# Substitutions in a minibinder against a DUF5659 domain

The target was a DUF5659 domain-containing protein from the Microgenomates group.

Target sequence: MRMQNQYKTSDFQLASFLFANGIRLTEISFISSKRAEFTFEAPDYLDSLIQDFWNDRPSIGPLSLFSAQKSLKHRLYEYEYQNTKP

Starting minibinder: MLGDDGEGLIRLLRRILRSHRRRARSRSSERRIRRLERRVRDFKRAYLENKDILEDDEVPIEEQERISEALDDMAEDILIDMERLERDL

Modelled complex:
């Protein structure tokens, strides 16, 4: 039984995959000016999903994954806009 | 550039092309693959030409976002055509 309720990753491709699979993103924090850490909810099936990613057996196609990447990137740029206001 | 710096996307596109090449059974499919290969090379060139700008903290973030979106549009067009080819293989 997993006791951890959160999963953190700085891997943009993995974060995009989790996001595309409907895993709830709860926080984005910047480690440095161009590097972010993503915090997700960790449901019981999360470990299985991560294994699918690493074993190149994705539950979603490349275009759906790319759409998720665009969504996350847009959120990163919106955060950066707020940090650069005069 | 925020998010992946484009190298991961290039690897994905190349992985898809390798799968298509292994599975192609016709001259038509082979021509479509060669066209896609050219487009992936064009994408890689465009990314590399802009990589320094995308990583430069002195470049306005709005300009970085515009460049990133243009590169994403190129990659998306390639992915759409790859998905269409996938159906025909």
């Amino acid at each position: 039984m997993r006791m951890q309720n959160q999963y953190k990753t700085s891997d943009f491709q993995l974060a995009s995959f989790l996001f595309a699979n409907g895993i709830r993103l709860t926080e984005i924090s910047f480690i440095s000016s161009k590097r972010a850490e993503f915090t997700f909810e960790a449901p019981d099936y999360l470990d299985s999903l991560i294994q699918d990613f690493w074993n190149d057996r994705p539950s979603i196609g490349p275009l759906s994954l790319f759409s998720a990447q665009k969504s996350l990137k847009h959120r990163l740029y919106e955060y950066e806009y707020q940090n650069t206001k005069p | 550039m925020l998010g992946d710096d484009g190298e991961g996307l290039i690897r994905l596109l190349r992985r898809i092309l390798r799968s298509h090449r292994r599975r192609a059974r016709s001259r038509s499919s082979e021509r479509r693959i060669r066209r896609l290969e050219r487009r992936v090379r064009d994408f890689k060139r465009a990314y590399l030409e802009n990589k320094d700008i995308l990583e430069d903290d002195e470049v306005p973030i709005e300009e970085q976002e515009r460049i990133s979106e243009a590169l994403d549009d190129m990659a998306e067009d390639i992915l759409i055509d790859m998905e269409r080819l996938e159906r025909d293989l």

Every structure and binding effect described here was predicted by computation, not measured.

## Around the target's K73 and K34

The first mutant, S68→D in the binder's third helix, left predicted affinity about the same. Serine had hydrogen-bonded to target K73 and rested against Y77. Aspartate formed a salt bridge with that lysine and a hydrogen bond with the tyrosine. The charges matched, but an exposed ion pair may barely repay the cost of displacing water. The starting design remained the current lead.

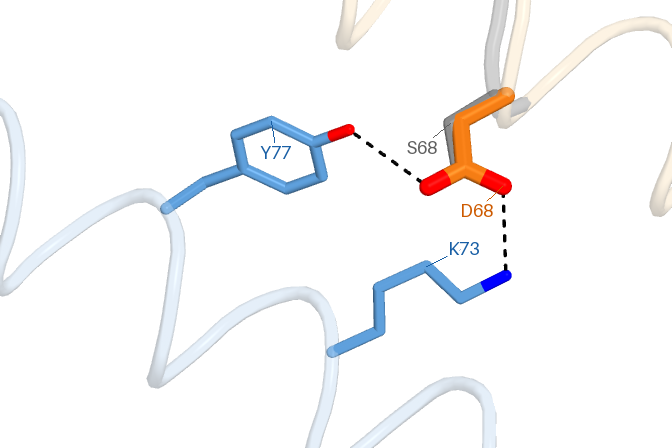
Binder S68→D beside target K73 and Y77, with the old side chain in gray, the new one in orange and target residues in blue. Only one of the repeated predictions is pictured each time, with dashes for its possible hydrogen bonds; the text counts only contacts that most of the models share.

With L54→I + Q64→S, in the second and third helices, computed binding went down. Position 54 had only grazed target K34 and now made a backbone hydrogen bond to it, while serine kept the glutamine's hydrogen bond to the same lysine. Binder M1 gained contact with target R35, and binder L2 left target E80. These shifts did not clearly explain the decline, and the pair was dropped.

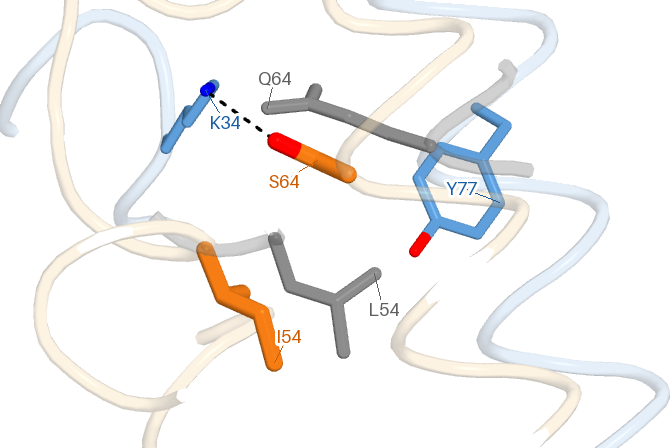
Binder Q64→S and L54→I with target K34 and Y77.

## The target's hydrophobic surfaces at F66 and Y77

L12→T + L79→F made the modelled interaction stronger. In the first helix, a leucine that had hardly reached target P62 became a threonine hydrogen-bonded to target Q13. In the third, position 79 moved its packing from target L63 and F66 to P62 and F66, where a flat ring plausibly suited the proline and aromatic surfaces. Binder D4 also gained a salt bridge to target K73. Neither substitution was tested alone, so neither could claim the gain. Both entered the current lead.

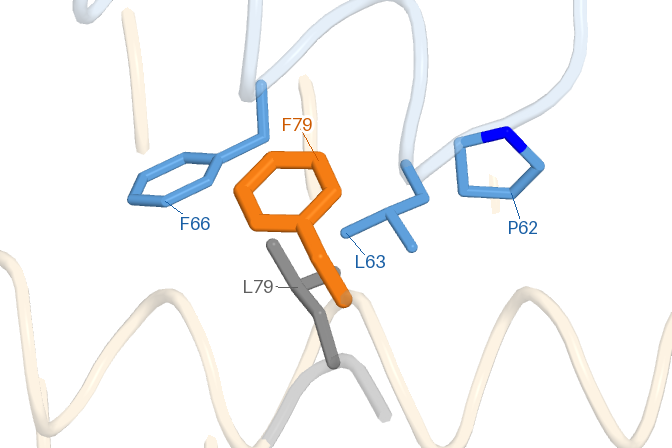
Binder L79→F with target P62, L63 and F66.

L2→F, in the binder's N-terminal loop, did not appreciably move computed binding. Leucine had nestled among target F30, K34, R35 and L76, whereas phenylalanine lay against Y77. The salt bridge to target K73 passed from binder D4 to D5, and binder Q64 gained hydrogen bonds. The loop seemed to have traded one arrangement for a comparable one, and leucine was kept.

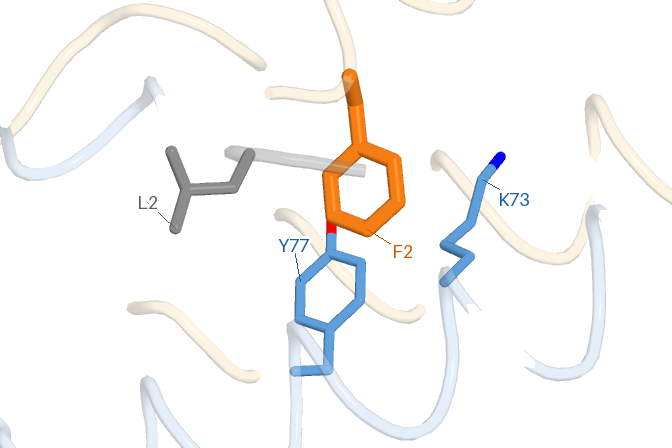
Binder L2→F near target K73 and Y77, with the old binder laid onto the new pose.

Predicted affinity fell sharply with F79→W. Phenylalanine had fitted against target P62 and F66, but the tryptophan mutant could not be placed on the target with confidence. Since both leucine and phenylalanine had been accommodated, the larger indole probably exceeded the available room. The substitution was discarded.

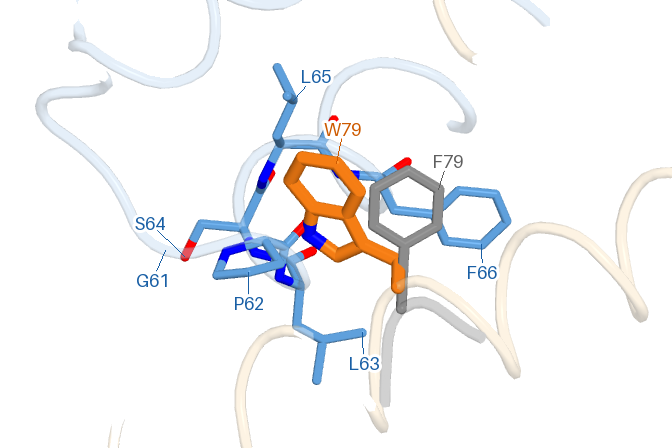
Binder F79→W laid onto the earlier pose, beside target residues G61 through F66.

The third-helix mutant E65→M + E83→I was far less likely to bind, by the model, and was rejected. Binder E65 had lain against target Y77 and Y81, hydrogen-bonding to Y81. Binder E83 had touched target L63 and hydrogen-bonded to its backbone. Neither hydrophobic replacement could reproduce those polar bonds, but no reliable complex emerged and the two effects could not be separated.

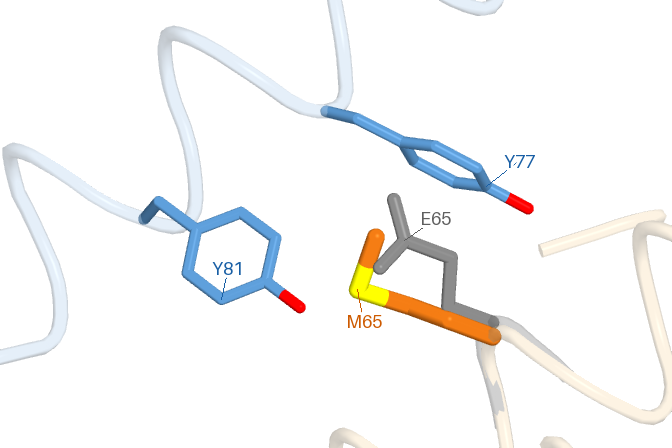
Binder E65→M laid onto the earlier pose, beside target Y77 and Y81.

## Binder position 68, facing target K73 and Y77

S68→R weakened the modelled interaction. In the current lead, the serine hydrogen-bonded to both target K73 and Y77, while arginine only brushed Y77. Binder I61 also lost its packing on target Y81. A long, positive side chain probably sat poorly beside a lysine that had accepted small serine and aspartate partners. Serine stayed.

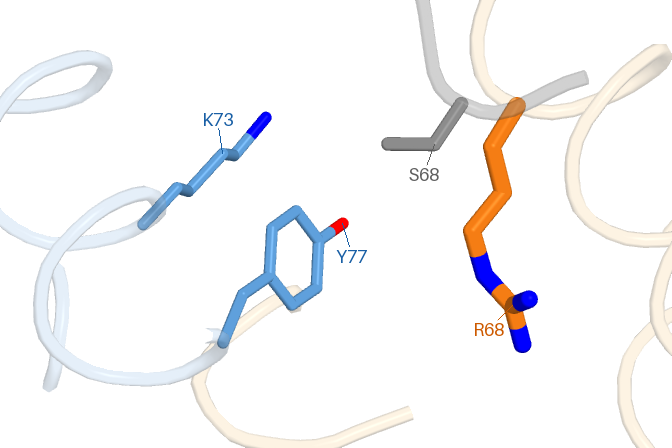
Binder S68→R with target K73 and Y77.

For S68→P, computed binding went down steeply. Proline gave up the serine's hydrogen bonds and made no lasting contact with the target, and binder I61 came away from target E80 and Y81. Besides lacking a polar side chain, proline cannot donate a helical backbone hydrogen bond, so it may have distorted the third helix. It was not kept.

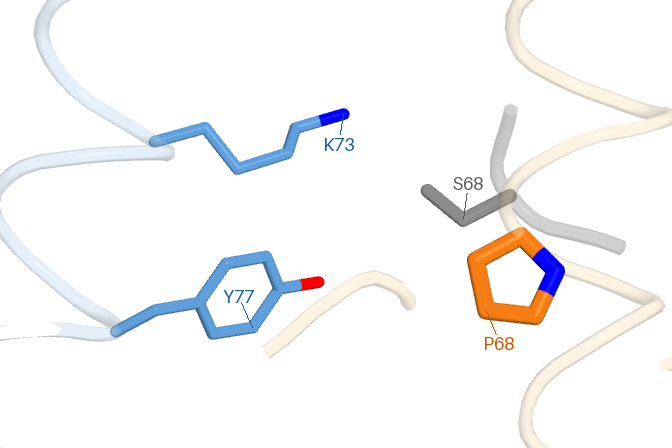
Binder S68→P with target K73 and Y77.

## The binder's first helix and the target's L63

The L9→F mutant was expected to be a much weaker binder and was set aside. This first-helix leucine had lightly touched target Q13 and Q69, and phenylalanine packed against F66 and Q69. Meanwhile, binder M1 lost target Y77 and E80, and binder L2 lost target R35. The extra bulk may have bought local contact at the price of unseating the N-terminal loop.

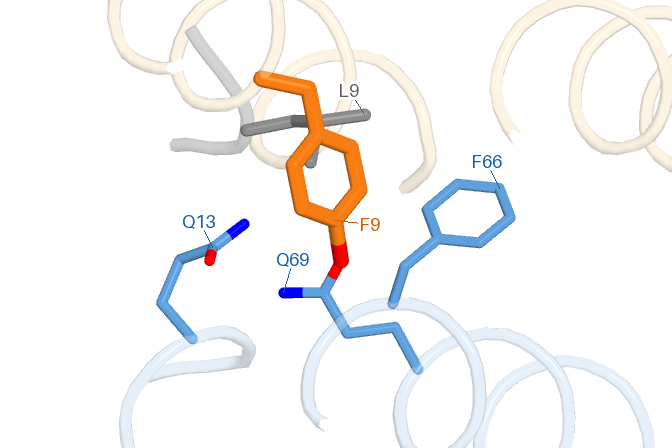
Binder L9→F with target Q13, F66 and Q69.

M1→F + L9→F also brought a large fall in predicted affinity. Binder F9 again met target F66 and Q69. Position 1 left target Y77 and E80 for K34 and L76, forming a backbone-to-backbone hydrogen bond with K34. Binder D4 lost its bonds to target K73 and Y77. The new N-terminal contacts evidently did not offset L9→F, and the current lead stood.

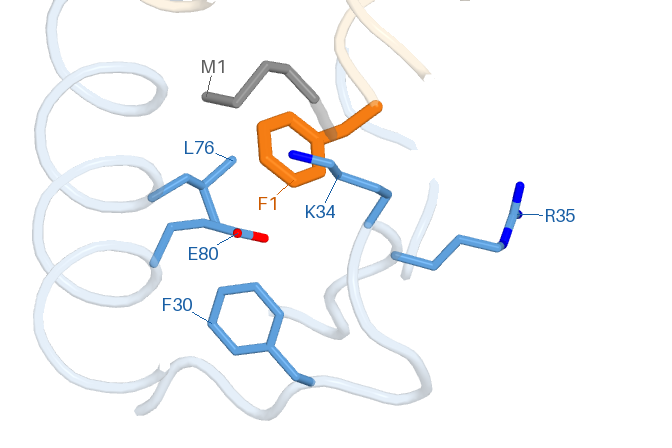
Binder M1→F with target F30, K34, R35, L76 and E80, with the old binder laid onto the new pose.

With E83→L alone, the binder became far less likely to bind, by the model. The glutamate's packing and backbone hydrogen bond at target L63 gave way to no dependable binding arrangement. Leucine offered a hydrophobic surface but could not accept that bond, a deficit shared by the earlier isoleucine. This suggested that the carboxylate anchored this end of the third helix, and it was retained.

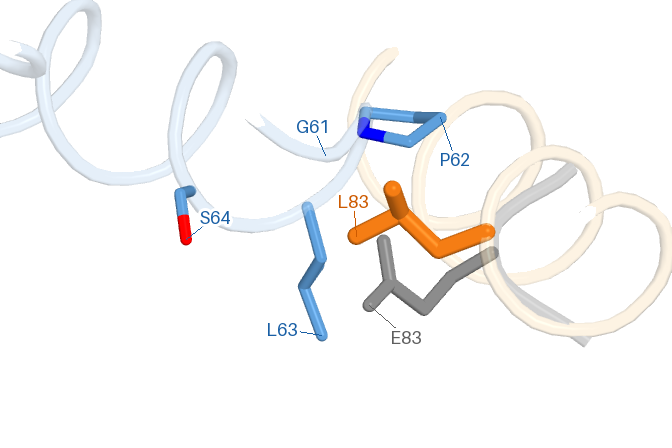
Binder E83→L laid onto the earlier pose, beside target G61, P62, L63 and S64.

Computed binding went up with R15→S in the first helix. Arginine had packed against target F53 and D56 and formed a salt bridge with D56. Serine simply hydrogen-bonded to D56, while binder R11 gained a salt bridge to target D11 and binder A75 eased off target F66. The shorter side chain may have let the helix settle more favorably while still satisfying the aspartate. This mutant became the current lead.

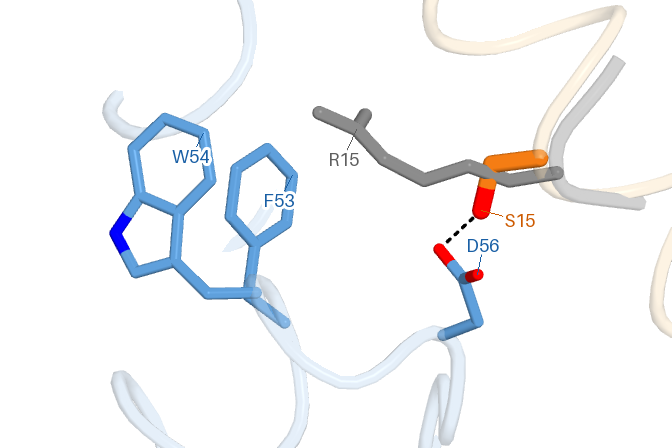
Binder R15→S with target F53, W54 and D56.

## The binder's N-terminal loop

G3→F lowered predicted affinity. Glycine had made only glancing contact with target F12, K73 and L76, whereas phenylalanine packed on L76, Y77 and E80. However, binder M1 lost target Y77 and E80, and binder L2 lost target L76. The ring appeared to displace its neighbors from surface they already covered, so glycine stayed.

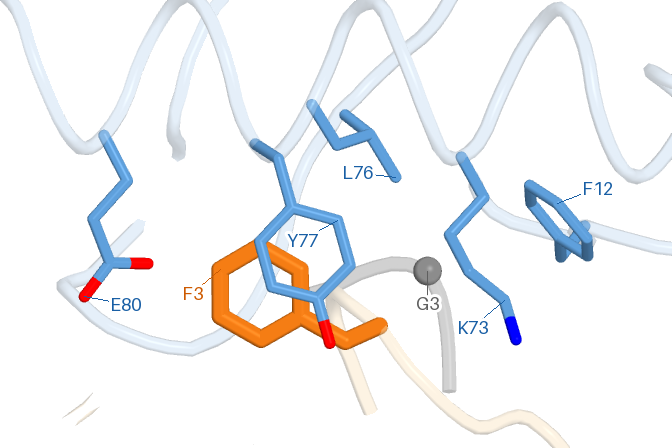
Binder G3→F with target F12, K73, L76, Y77 and E80.

The modelled interaction became much weaker with D5→E + E86→Q. Binder D5 had packed on target F12 and hydrogen-bonded to Q13, despite the like charge of target D11 nearby. The longer glutamate touched F12 and K73 but lost the Q13 bond, and binder D4 lost its salt bridge to target K73. Position 86, in the third helix, still met target P62. A disturbed loop was a plausible cause, though the lost charge at 86 could have contributed. Neither substitution was kept.

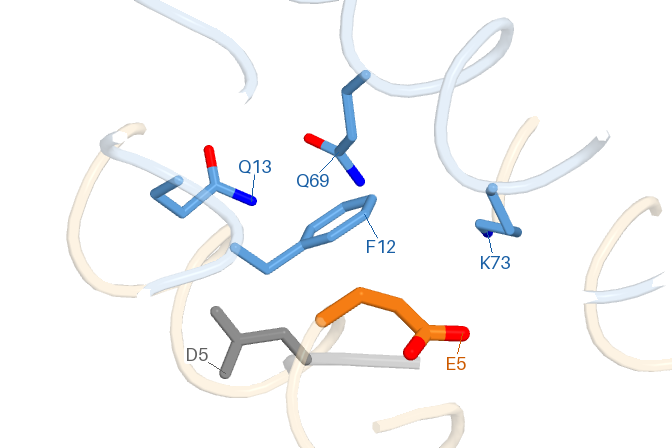
Binder D5→E with target F12, Q13, Q69 and K73.

The M1→P mutant was expected to be a stronger binder and took over as the current lead. Methionine had packed on target Y77 and E80, while proline touched only Y77. Binder S68 also lost its hydrogen bond to that tyrosine. The contacts alone did not explain the gain, although proline often packs well on aromatic rings and may have steadied the loop.

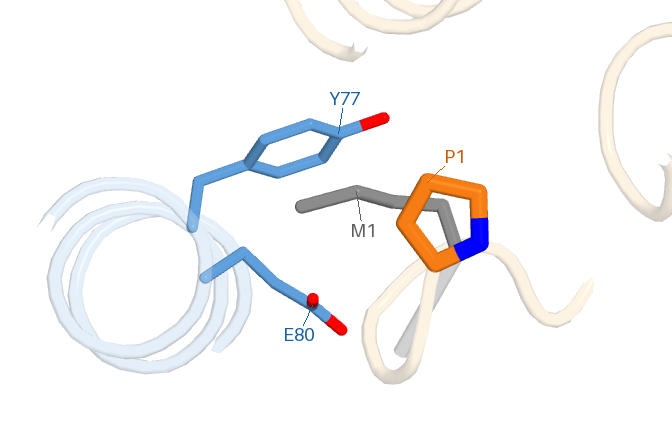
Binder M1→P with target Y77 and E80.

## The third helix along target F66

Predicted affinity fell a long way with E76→I + M82→L, and the pair was discarded. Binder E76 had rested on target F66, and binder M82 on target P62. The mutant's placement was too uncertain to assign new contacts. Branched side chains may have fitted less well than the flexible originals, but the responsible substitution was not identified.

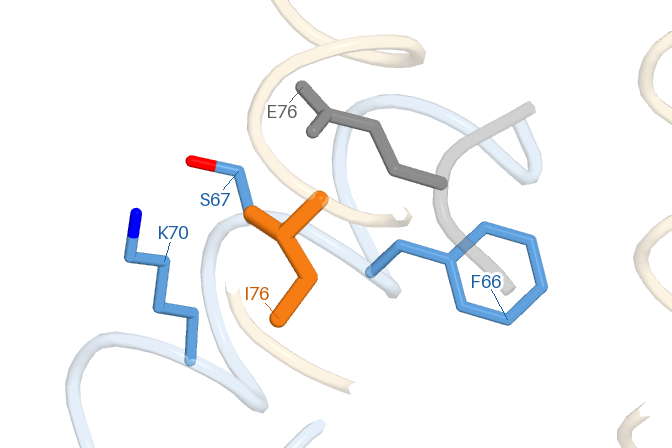
Binder E76→I laid onto the earlier pose, beside target F66, S67 and K70.

E69→S + A75→S left the modelled interaction essentially unchanged. Binder position 69 had no persistent target contact as either residue, and position 75 only skimmed target F66 before and after. Both apparently contributed little directly, and the current lead was kept.

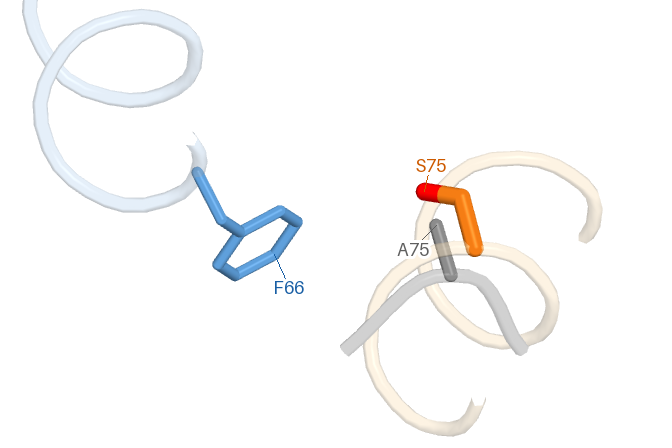
Binder A75→S with target F66.

## What the target wants from a binder

The best design carried M1→P + L12→T + R15→S + L79→F. Its interface was confidently modelled, and its predicted affinity was far higher than that of the starting design.

Final sequence: PLGDDGEGLIRTLRSILRSHRRRARSRSSERRIRRLERRVRDFKRAYLENKDILEDDEVPIEEQERISEALDDMAEDIFIDMERLERDL

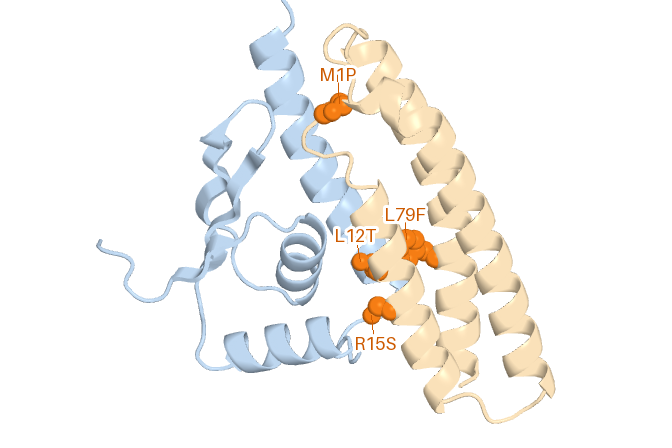
The whole final complex, with the target in pale blue, the binder in pale orange and side chains that differ from the start as orange spheres.

The predictions favored closely sized packing on the target's P62, L63 and F66 patch. Binder F79 lay there with I16, E76, I80, M82 and E86, while binder E83 supplied a hydrogen-bond acceptor for the target's L63 backbone. Around target Y77 and Y81, the favored design used binder P1, I61 and E65. Binder L2 reached target F30 and L76, with a small G3 leaving it room.

Polar target residues were best matched by short polar or oppositely charged partners. Binder D4, S68 and D72 met target K73, and binder D57 met target K34. Binder D5 and T12 hydrogen-bonded to target Q13, binder R11 paired with target D11, and binder S15 and R18 engaged target D56. The evidence for T12 and F79 applied only to the two together, and several of the other residues were never varied.

The predictions disfavored tryptophan at binder position 79, phenylalanine at 3 or 9, arginine or proline at 68, and a hydrophobic replacement for the glutamate at 83. A new contact was not enough by itself: the model favored side chains that fitted while leaving the neighboring packing and polar anchors largely in place.